The chemical problem at this site is its mixed character: tryptophans and aliphatic side chains sit among arginines and acidic residues, so a binder has to cover greasy surface without stranding a charge. The target is a chagasin domain-containing protein (proteinase inhibitor I42) from Mesorhizobium, and the binder is an antibody Fv. Every structure and binding effect here is a computational call from a modelled interface, not a measurement.

Target sequence: MANERATMNFQPAIGEQIVVELPATPGAGVVWSVPPAPAGCTITQIESKPDDTGIGGTTLQRFTVSCGKPGQIQLRFELKRPWEDIVRAVQPVTIDVK

Starting Fv: VH: EVQLVESGGGLIQPGGSLRLSCVVSGFTISKYLMSWIRQAPGKGLEWVSVINLDGETYYADSVKGRFTISRDSSQNTLYLQMNSLRAEDTAVYYCARYSSGYDAWGQGTLVTVSS VL: DIQMTQSPSPLSASVGDRVTITCQASQDVYILLNWYQQKPGKAPKLLIHDASSLQAGVPSRFSGSGSGTDFTFTISSLQPEDIATYYCQQGFFVPFTFGGGTKVEIK

Folding the sequences together gives this model.
Amino acid sequence: MANERATMNFQPAIGEQIVVELPATPGAGVVWSVPPAPAGCTITQIESKPDDTGIGGTTLQRFTVSCGKPGQIQLRFELKRPWEDIVRAVQPVTIDVK
Amino acid sequence: EVQLVESGGGLIQPGGSLRLSCVVSGFTISKYLMSWIRQAPGKGLEWVSVINLDGETYYADSVKGRFTISRDSSQNTLYLQMNSLRAEDTAVYYCARYSSGYDAWGQGTLVTVSS
Amino acid sequence: DIQMTQSPSPLSASVGDRVTITCQASQDVYILLNWYQQKPGKAPKLLIHDASSLQAGVPSRFSGSGSGTDFTFTISSLQPEDIATYYCQQGFFVPFTFGGGTKVEIK
């Protein structure tokens, strides 16, 4: 069963980018997958950076999200190995666009 | 049938070198994380090294700079080159495949490092 | 490196007892925690992957639970063939790390 994490919450303005940062271990093949972008939103994976809190060579995967319409959007990022269907964790993200 | 067979262990003096081999059958080694895991006599399991699908390699601090993991996909064989061996490297060395966990292991090959 | 603390070690129990082994990770490893059984002179055998998923062919008396840092492995009714050492292993941080092992004996 996938572990569901506490929801991350963001309150951007219309067109304002937020950055979702999630720890991953690409060396072990475990990465976060990007969810499908809802209509009016753009989700882009950008360059990862070292996880300054991490032990054992983790990195932070980084995703920008921007939305052109006000409203509440719910995203679910999934931690898995790309070649497998097994989802090992879910990160819910709620975006309240004003 | 998935099989992993290690070889190349033996008795060696400190400072010496050995190369371990692991011939696999029943799967393609380049499609999995492949590892060496060791167990000193009477002790627990210690992770040594991994080579991932992209060929990137990672090592335990205790062996970094001395051991090199590699693979030959055409021969479906994993290797561990061990240099500058120390007494604390004495262990049974297992070759193992990682999918959702280490779901396939060889029988192990014994490396003894003593004067 | 992530420290994996396993308890108890050792453990003595009678046939039919419920046996519980715990494993604590020094940092959040999500559900990437595996359990292995090792009998003397043999390679380890994967029993449970991703905290609670049984490997094919593993008897249903074995189970696992937990997430984050705290994990539990249970044998619901200990059988004589379950005499072995059990290891947990986290699979999120590199290097992967094993717990120190729990030797289970029949008294």

Binder residues carry H: or L: for the heavy or light chain, numbered sequentially along each, and target residues have no prefix. Each candidate is made from the current lead and compared with it. The starting Fv, which has no reliably modelled binding mode, is the first lead.

The first candidate carries H:Ser99Tyr in CDR-H3, which is predicted to make it bind the target better. With serine there is no trustworthy complex to inspect, whereas the tyrosine lies against Trp83 and Glu84. A broad ring plausibly covers the indole in a way that a small hydroxyl side chain cannot. This becomes the current lead.

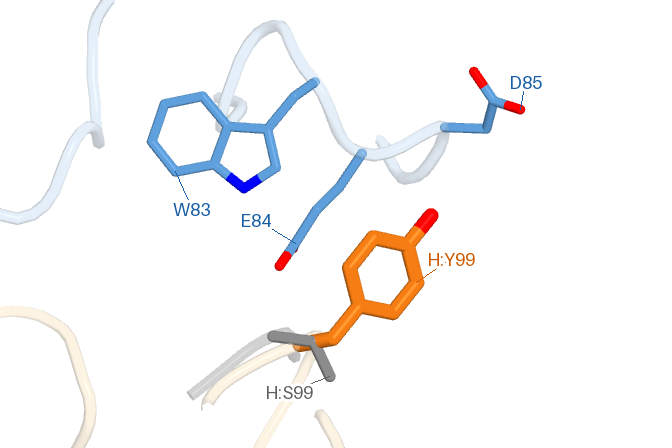
H:Ser99Tyr near Trp83, Glu84 and Asp85, with the old side chain gray, the new one orange and target residues blue. Only one of the repeated predictions is pictured each time, with dashes for its possible hydrogen bonds; only those that persist from model to model count as bonds in the text.

A change is made in CDR-L2: L:Asp50Met. The predicted outcome for binding is a steep decline. The aspartate rests against Arg88 and forms a salt bridge with it, while the methionine variant has no dependable pose. A neutral thioether cannot pair with a guanidinium, which probably explains the loss. The aspartate stays.

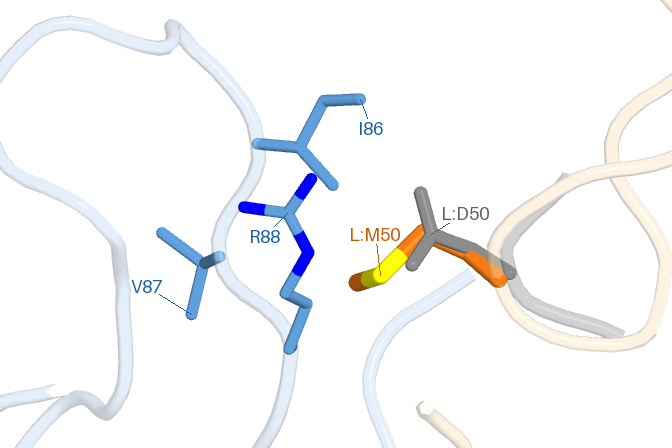
L:Asp50Met laid onto the lead's pose, beside Ile86, Val87 and Arg88.

Binding-wise, the CDR-H2 variant with H:Leu53Thr and H:Glu56Ile is predicted to be badly impaired. In the lead, H:Leu53 leans on Trp83 and H:Glu56 only grazes Gly27. The variant cannot be placed with confidence. Shorter, more polar threonine may cover the indole poorly, but the mutations cannot be judged separately, and neither is kept.

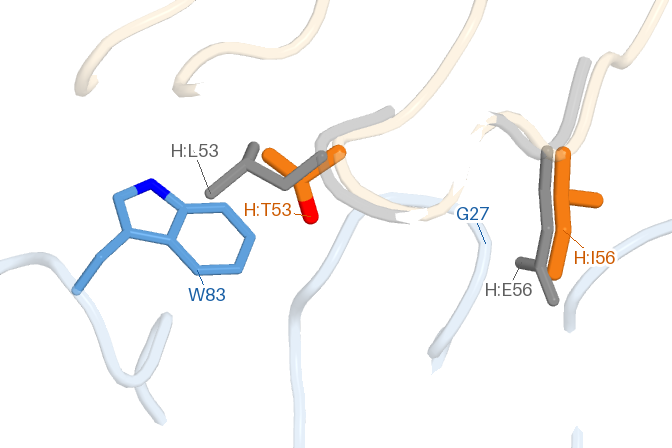
H:Leu53Thr and H:Glu56Ile with Gly27 and Trp83.

L:Asp50Gly makes the Fv bind worse in the prediction and is dropped. Glycine removes the carboxylate that pairs with Arg88, and the pose again becomes uncertain. Since a long neutral side chain and no side chain both lose ground, the missing charge is the likely common cause.

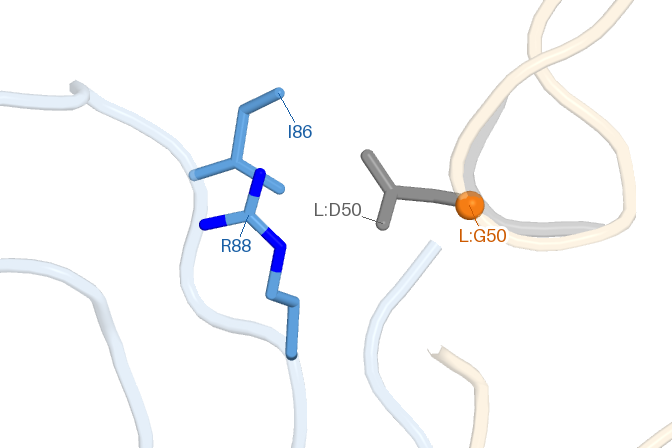
L:Asp50Gly laid onto the lead's pose, near Ile86 and Arg88.

The next mutation is H:Leu33Asp in CDR-H1, and the computed outcome is a decline in binding. The leucine is another contact for Trp83, and with aspartate no convincing complex emerges. Putting a carboxylate against an indole would cost hydration and give up nonpolar contact, so that is a reasonable suspect. The lead is unchanged.

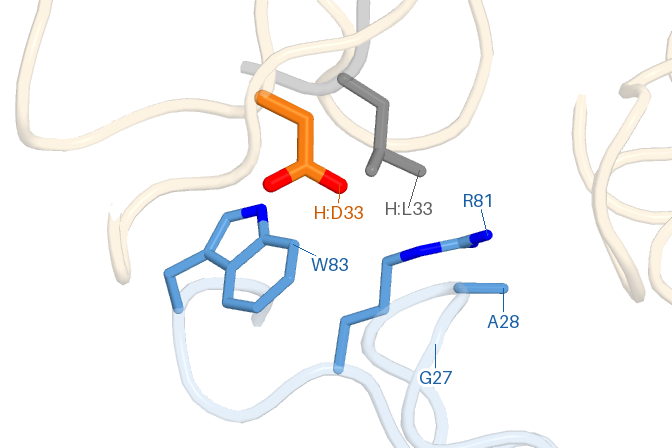
H:Leu33Asp among Gly27, Ala28, Arg81 and Trp83.

The H:Leu33Ile variant is also predicted to be impaired, with no settled pose, and is set aside. Isoleucine matches leucine in size and greasiness but branches closer to the backbone. Taken with the aspartate result, this suggests that the Trp83 contact depends on leucine's shape as well as its hydrophobicity.

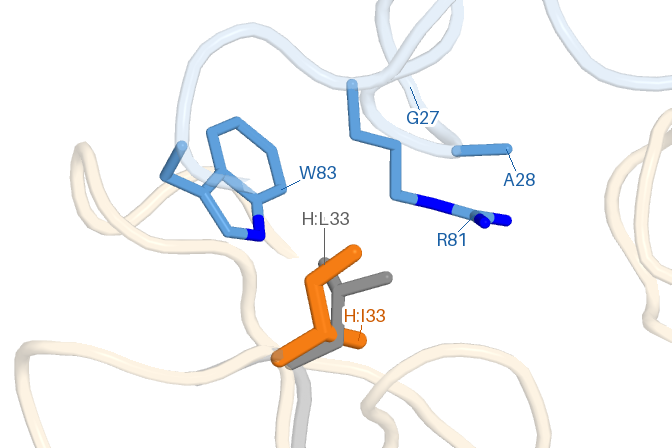
H:Leu33Ile among Gly27, Ala28, Arg81 and Trp83.

Back in CDR-H3, H:Ser100Arg is expected to make the Fv bind far better. The serine hydrogen-bonds to Glu84 and Arg88, and its backbone also bonds to Glu84. Arginine retains that backbone bond and gives up the serine's others, instead bonding to the main chain of Glu84 and lying along Glu84 and Ile86. H:Leu33 also gains contact with Arg81.

No salt bridge is modelled for the new arginine, so I would attribute the gain to reach, packing and hydrogen bonding. This is now the current lead.

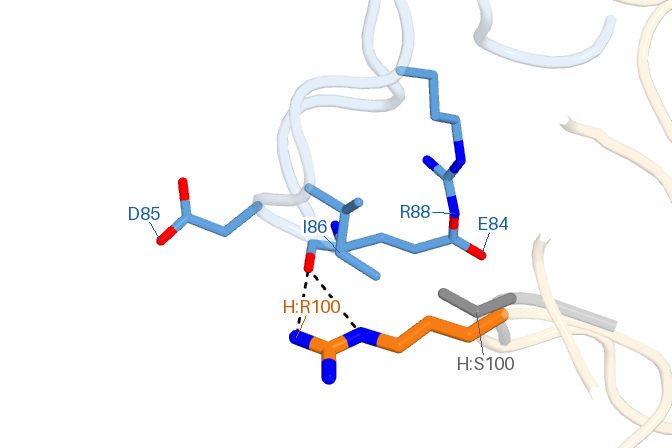
H:Ser100Arg with Glu84, Asp85, Ile86 and Arg88.

H:Leu33Val is combined with L:Tyr30Met in CDR-L1. The predicted outcome is a large decline in binding. H:Leu33 had been touching Arg81 and Trp83, while the L:Tyr30 ring sat against Arg5, Trp32, Leu79 and Ala89. The variant has no reliable pose. Valine repeats isoleucine's early branching and methionine removes a flat ring, so either could be responsible. Both are discarded.

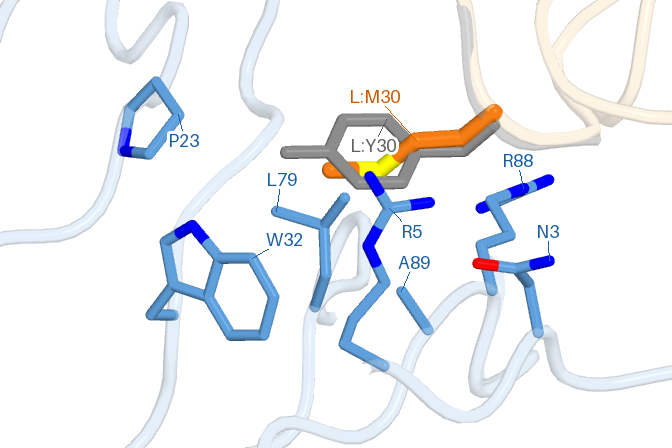
L:Tyr30Met laid onto the lead's pose, with Arg5, Trp32, Leu79 and Ala89 among its neighbours.

Binding-wise, the L:Tyr30Phe variant is predicted to be essentially unchanged. Phenylalanine meets Arg5, Trp32, Leu79 and Ala89 just as tyrosine does. The ring therefore seems to do the work on this largely nonpolar patch, with the hydroxyl adding little in this background. The lead keeps its tyrosine.

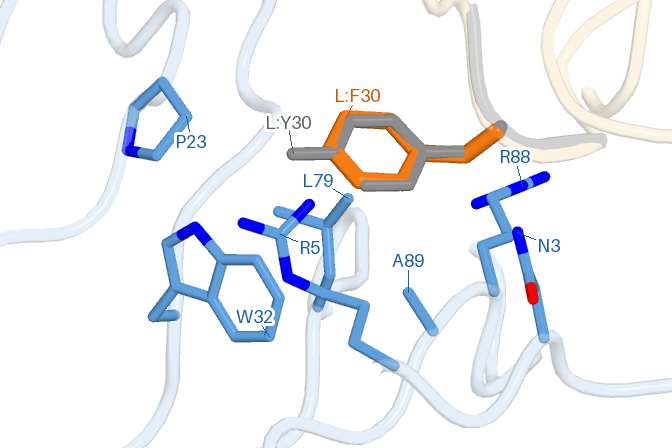
L:Tyr30Phe near Arg5, Trp32, Leu79 and Ala89.

Together, L:Tyr30Asp and L:Leu32Met make predicted binding much worse. The tyrosine's patch and the leucine's contacts with Val30 and Arg88 give way to an uncertain complex. Aspartate might look like a partner for Arg5, but it is a poor cover for Trp32 and Leu79. The methionine's share is unknown, and the pair is rejected.

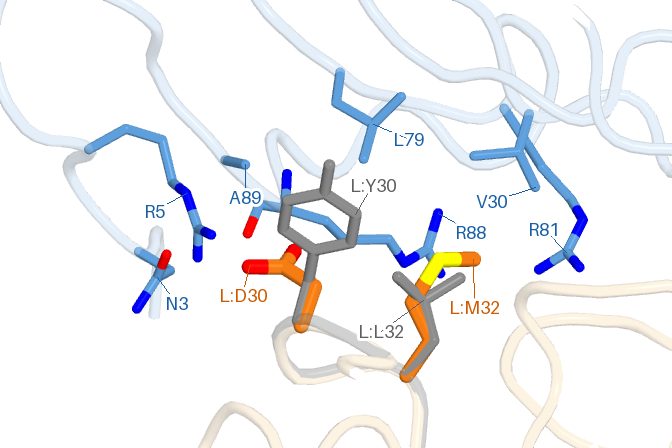
L:Tyr30Asp and L:Leu32Met laid onto the lead's pose, near Arg5, Val30, Leu79 and Arg88.

Another candidate pairs L:Tyr30Arg with L:Gly91Asn in CDR-L3. The computed outcome for binding is a sharp decline, so the lead stands. No credible pose remains. Arginine would bring positive charge near Arg5 in place of the ring, and asparagine could crowd the spot where the glycine backbone hydrogen-bonds to Arg81. Either explanation is possible.

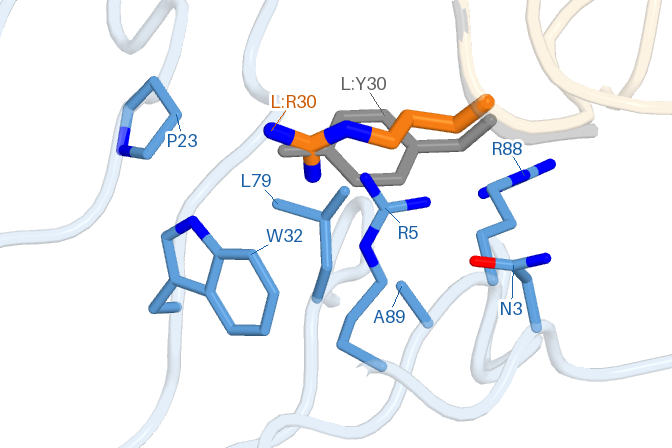
L:Tyr30Arg laid onto the lead's pose, near Arg5, Trp32, Leu79 and Ala89.

The variant with H:Lys31Arg and H:Leu53Pro is predicted to be impaired. Arginine merely brushes Trp83, as lysine did, and proline preserves leucine's contact with that residue. The losses are in CDR-H3, where H:Tyr99 leaves Trp83 and H:Arg100 loses its bond to the Glu84 main chain. The pair may shift how the heavy chain sits, and it is not adopted.

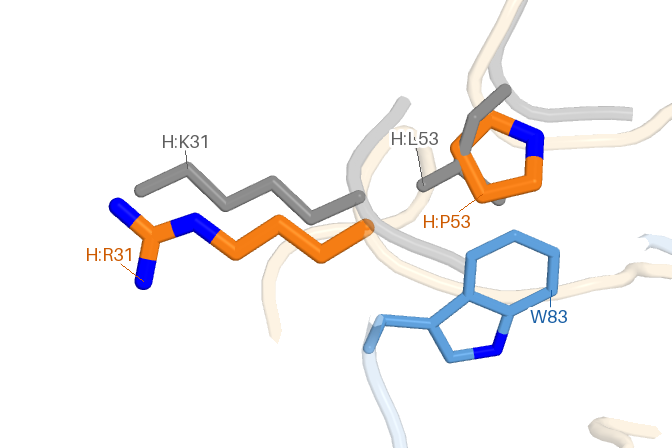
H:Leu53Pro and H:Lys31Arg around Trp83.

H:Leu53Ile with L:Phe96Glu makes the Fv bind far worse, by the model's estimate. The lead has H:Leu53 on Trp83 and L:Phe96, in CDR-L3, on Ala28, but the variant's placement is unresolved. A carboxylate facing alanine's methyl group looks costly, although the change in branching could also matter. Neither mutation goes forward.

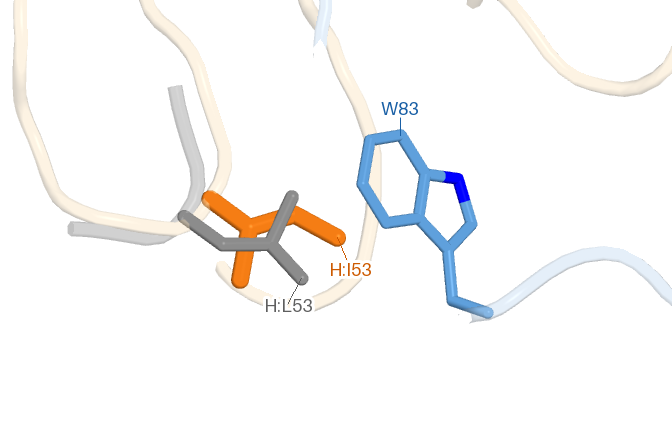
H:Leu53Ile beside Trp83.

Two changes are made in CDR-L3: L:Phe92Tyr and L:Pro95Ser. The predicted outcome for binding is an improvement. Tyrosine keeps phenylalanine's contacts with Ala24, Thr25 and Val30 and its backbone bond to Thr25. It loses Leu79 but adds a hydrogen bond to the Pro23 main chain. Neither proline nor serine at L:95 touches the target consistently.

Nearby, L:Val94 gains Gly27, L:Tyr30 switches from packing against Arg5 to hydrogen-bonding with it, and L:Asp28 loses its salt bridge to Arg5. The new hydroxyl is an appealing explanation, but serine could also let the loop resettle, so the credit belongs to the pair. Both enter the current lead.

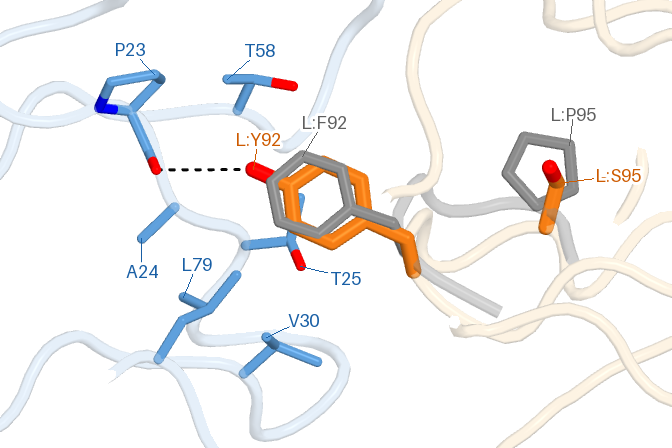
L:Phe92Tyr and L:Pro95Ser near Pro23, Ala24, Thr25, Val30 and Leu79.

Binding-wise, the variant with L:Leu32Arg and L:Tyr92Thr is predicted to be severely impaired, and it lacks a dependable pose. L:Leu32 rests against Arg88, where another arginine would probably be repelled. Threonine, meanwhile, seems too short to span Ala24, Thr25 and Val30 and reach Pro23 as tyrosine does. The lead retains both residues.

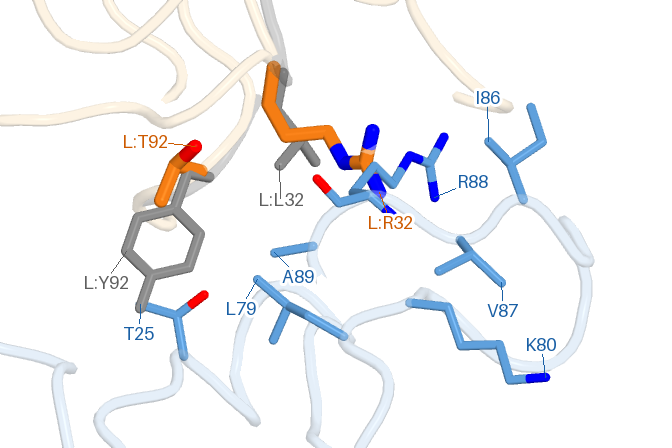
L:Tyr92Thr and L:Leu32Arg laid onto the lead's pose, near Thr25, Leu79 and Arg88.

H:Tyr58Met in CDR-H2 and L:Phe93Arg in CDR-L3 make predicted binding far worse. Methionine keeps tyrosine's contact with Gly27 and adds Ile55. Arginine still touches Thr25, trades phenylalanine's Ile55 contact for Gly57, and forms a salt bridge with Asp52.

However, H:Asn52 loses its bond to the Gly27 backbone, L:Tyr92 leaves Ala24, and L:Val94 leaves Gly27. The new ion pair apparently cannot pay for a looser grip on this stretch, and the candidate is dropped.

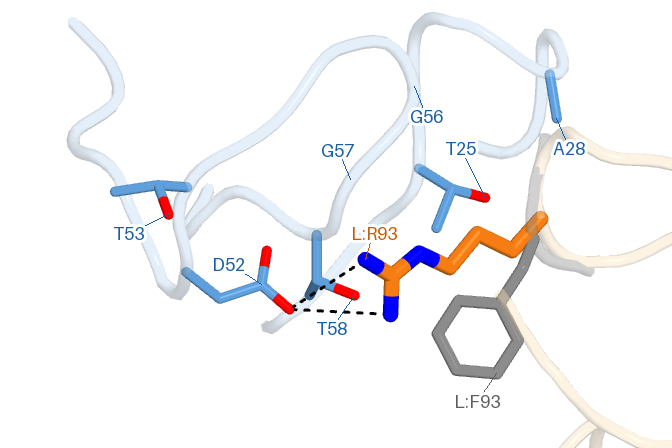
L:Phe93Arg with Thr25, Asp52 and Gly57 among the surrounding residues.

L:Tyr92Ser is introduced alongside L:Phe96Trp. The computed outcome is a large decline in binding, with no trustworthy pose. Serine has a hydroxyl but lacks the ring that covers Ala24, Thr25 and Val30 and extends toward Pro23, while tryptophan may be too bulky against Ala28. The effects are not separable, and neither mutation is kept.

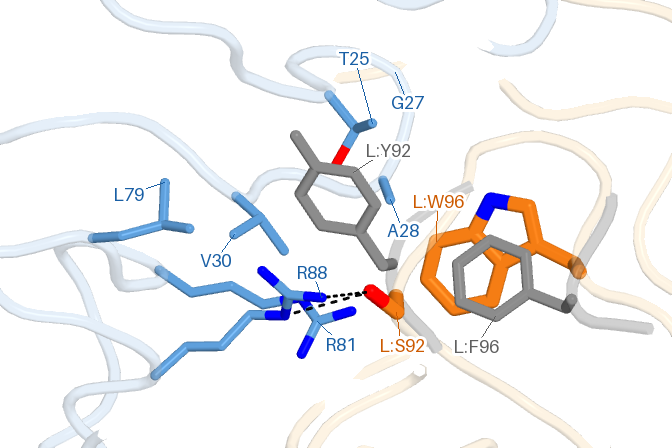
L:Tyr92Ser and L:Phe96Trp near Thr25, Gly27, Ala28 and Val30.

The best design overall carries H:Ser99Tyr, H:Ser100Arg, L:Phe92Tyr and L:Pro95Ser. It is predicted to bind far better than the starting Fv, and its interface is modelled with confidence.

Final Fv: VH: EVQLVESGGGLIQPGGSLRLSCVVSGFTISKYLMSWIRQAPGKGLEWVSVINLDGETYYADSVKGRFTISRDSSQNTLYLQMNSLRAEDTAVYYCARYYRGYDAWGQGTLVTVSS VL: DIQMTQSPSPLSASVGDRVTITCQASQDVYILLNWYQQKPGKAPKLLIHDASSLQAGVPSRFSGSGSGTDFTFTISSLQPEDIATYYCQQGYFVSFTFGGGTKVEIK

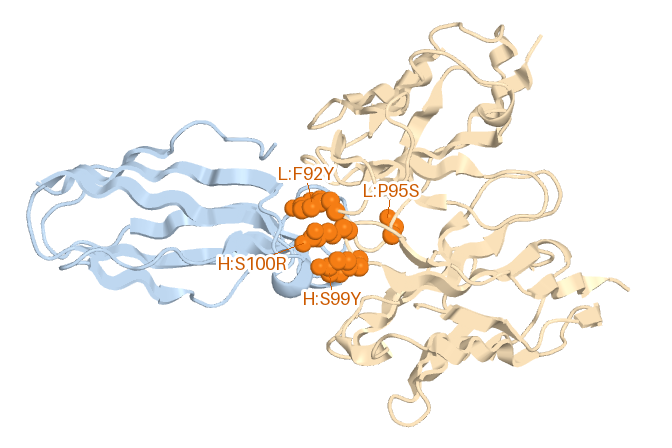
The final complex, with the target pale blue, the binder pale orange and side chains that differ from the start shown as orange spheres.

On the heavy chain, the predictions favor surrounding Trp83 with an aromatic ring at H:99 and leucines at H:33 and H:53, with the clearest evidence for leucine at H:33. They also favor arginine at H:100, long enough to lie along Glu84 and Ile86 while bonding to the target's main chain.

On the light chain, they favor an acid at L:50 for Arg88 and an aromatic ring at L:30 over Leu79 and Ala89. The stretch from Pro23 to Ala28 is held by L:Tyr92, L:Phe93, L:Val94 and L:Phe96, helped by H:Asn52 and H:Tyr58 at Gly27. L:Leu32 against Arg88 and L:Gly91 bonded to Arg81 are worth preserving, though they were only changed in pairs.

The predictions argue against neutralizing L:50 or putting a charged or beta-branched residue at H:33. On the weaker evidence of paired mutations, they also discourage swapping the light chain's contact rings for small or charged side chains, even when a new salt bridge is on offer.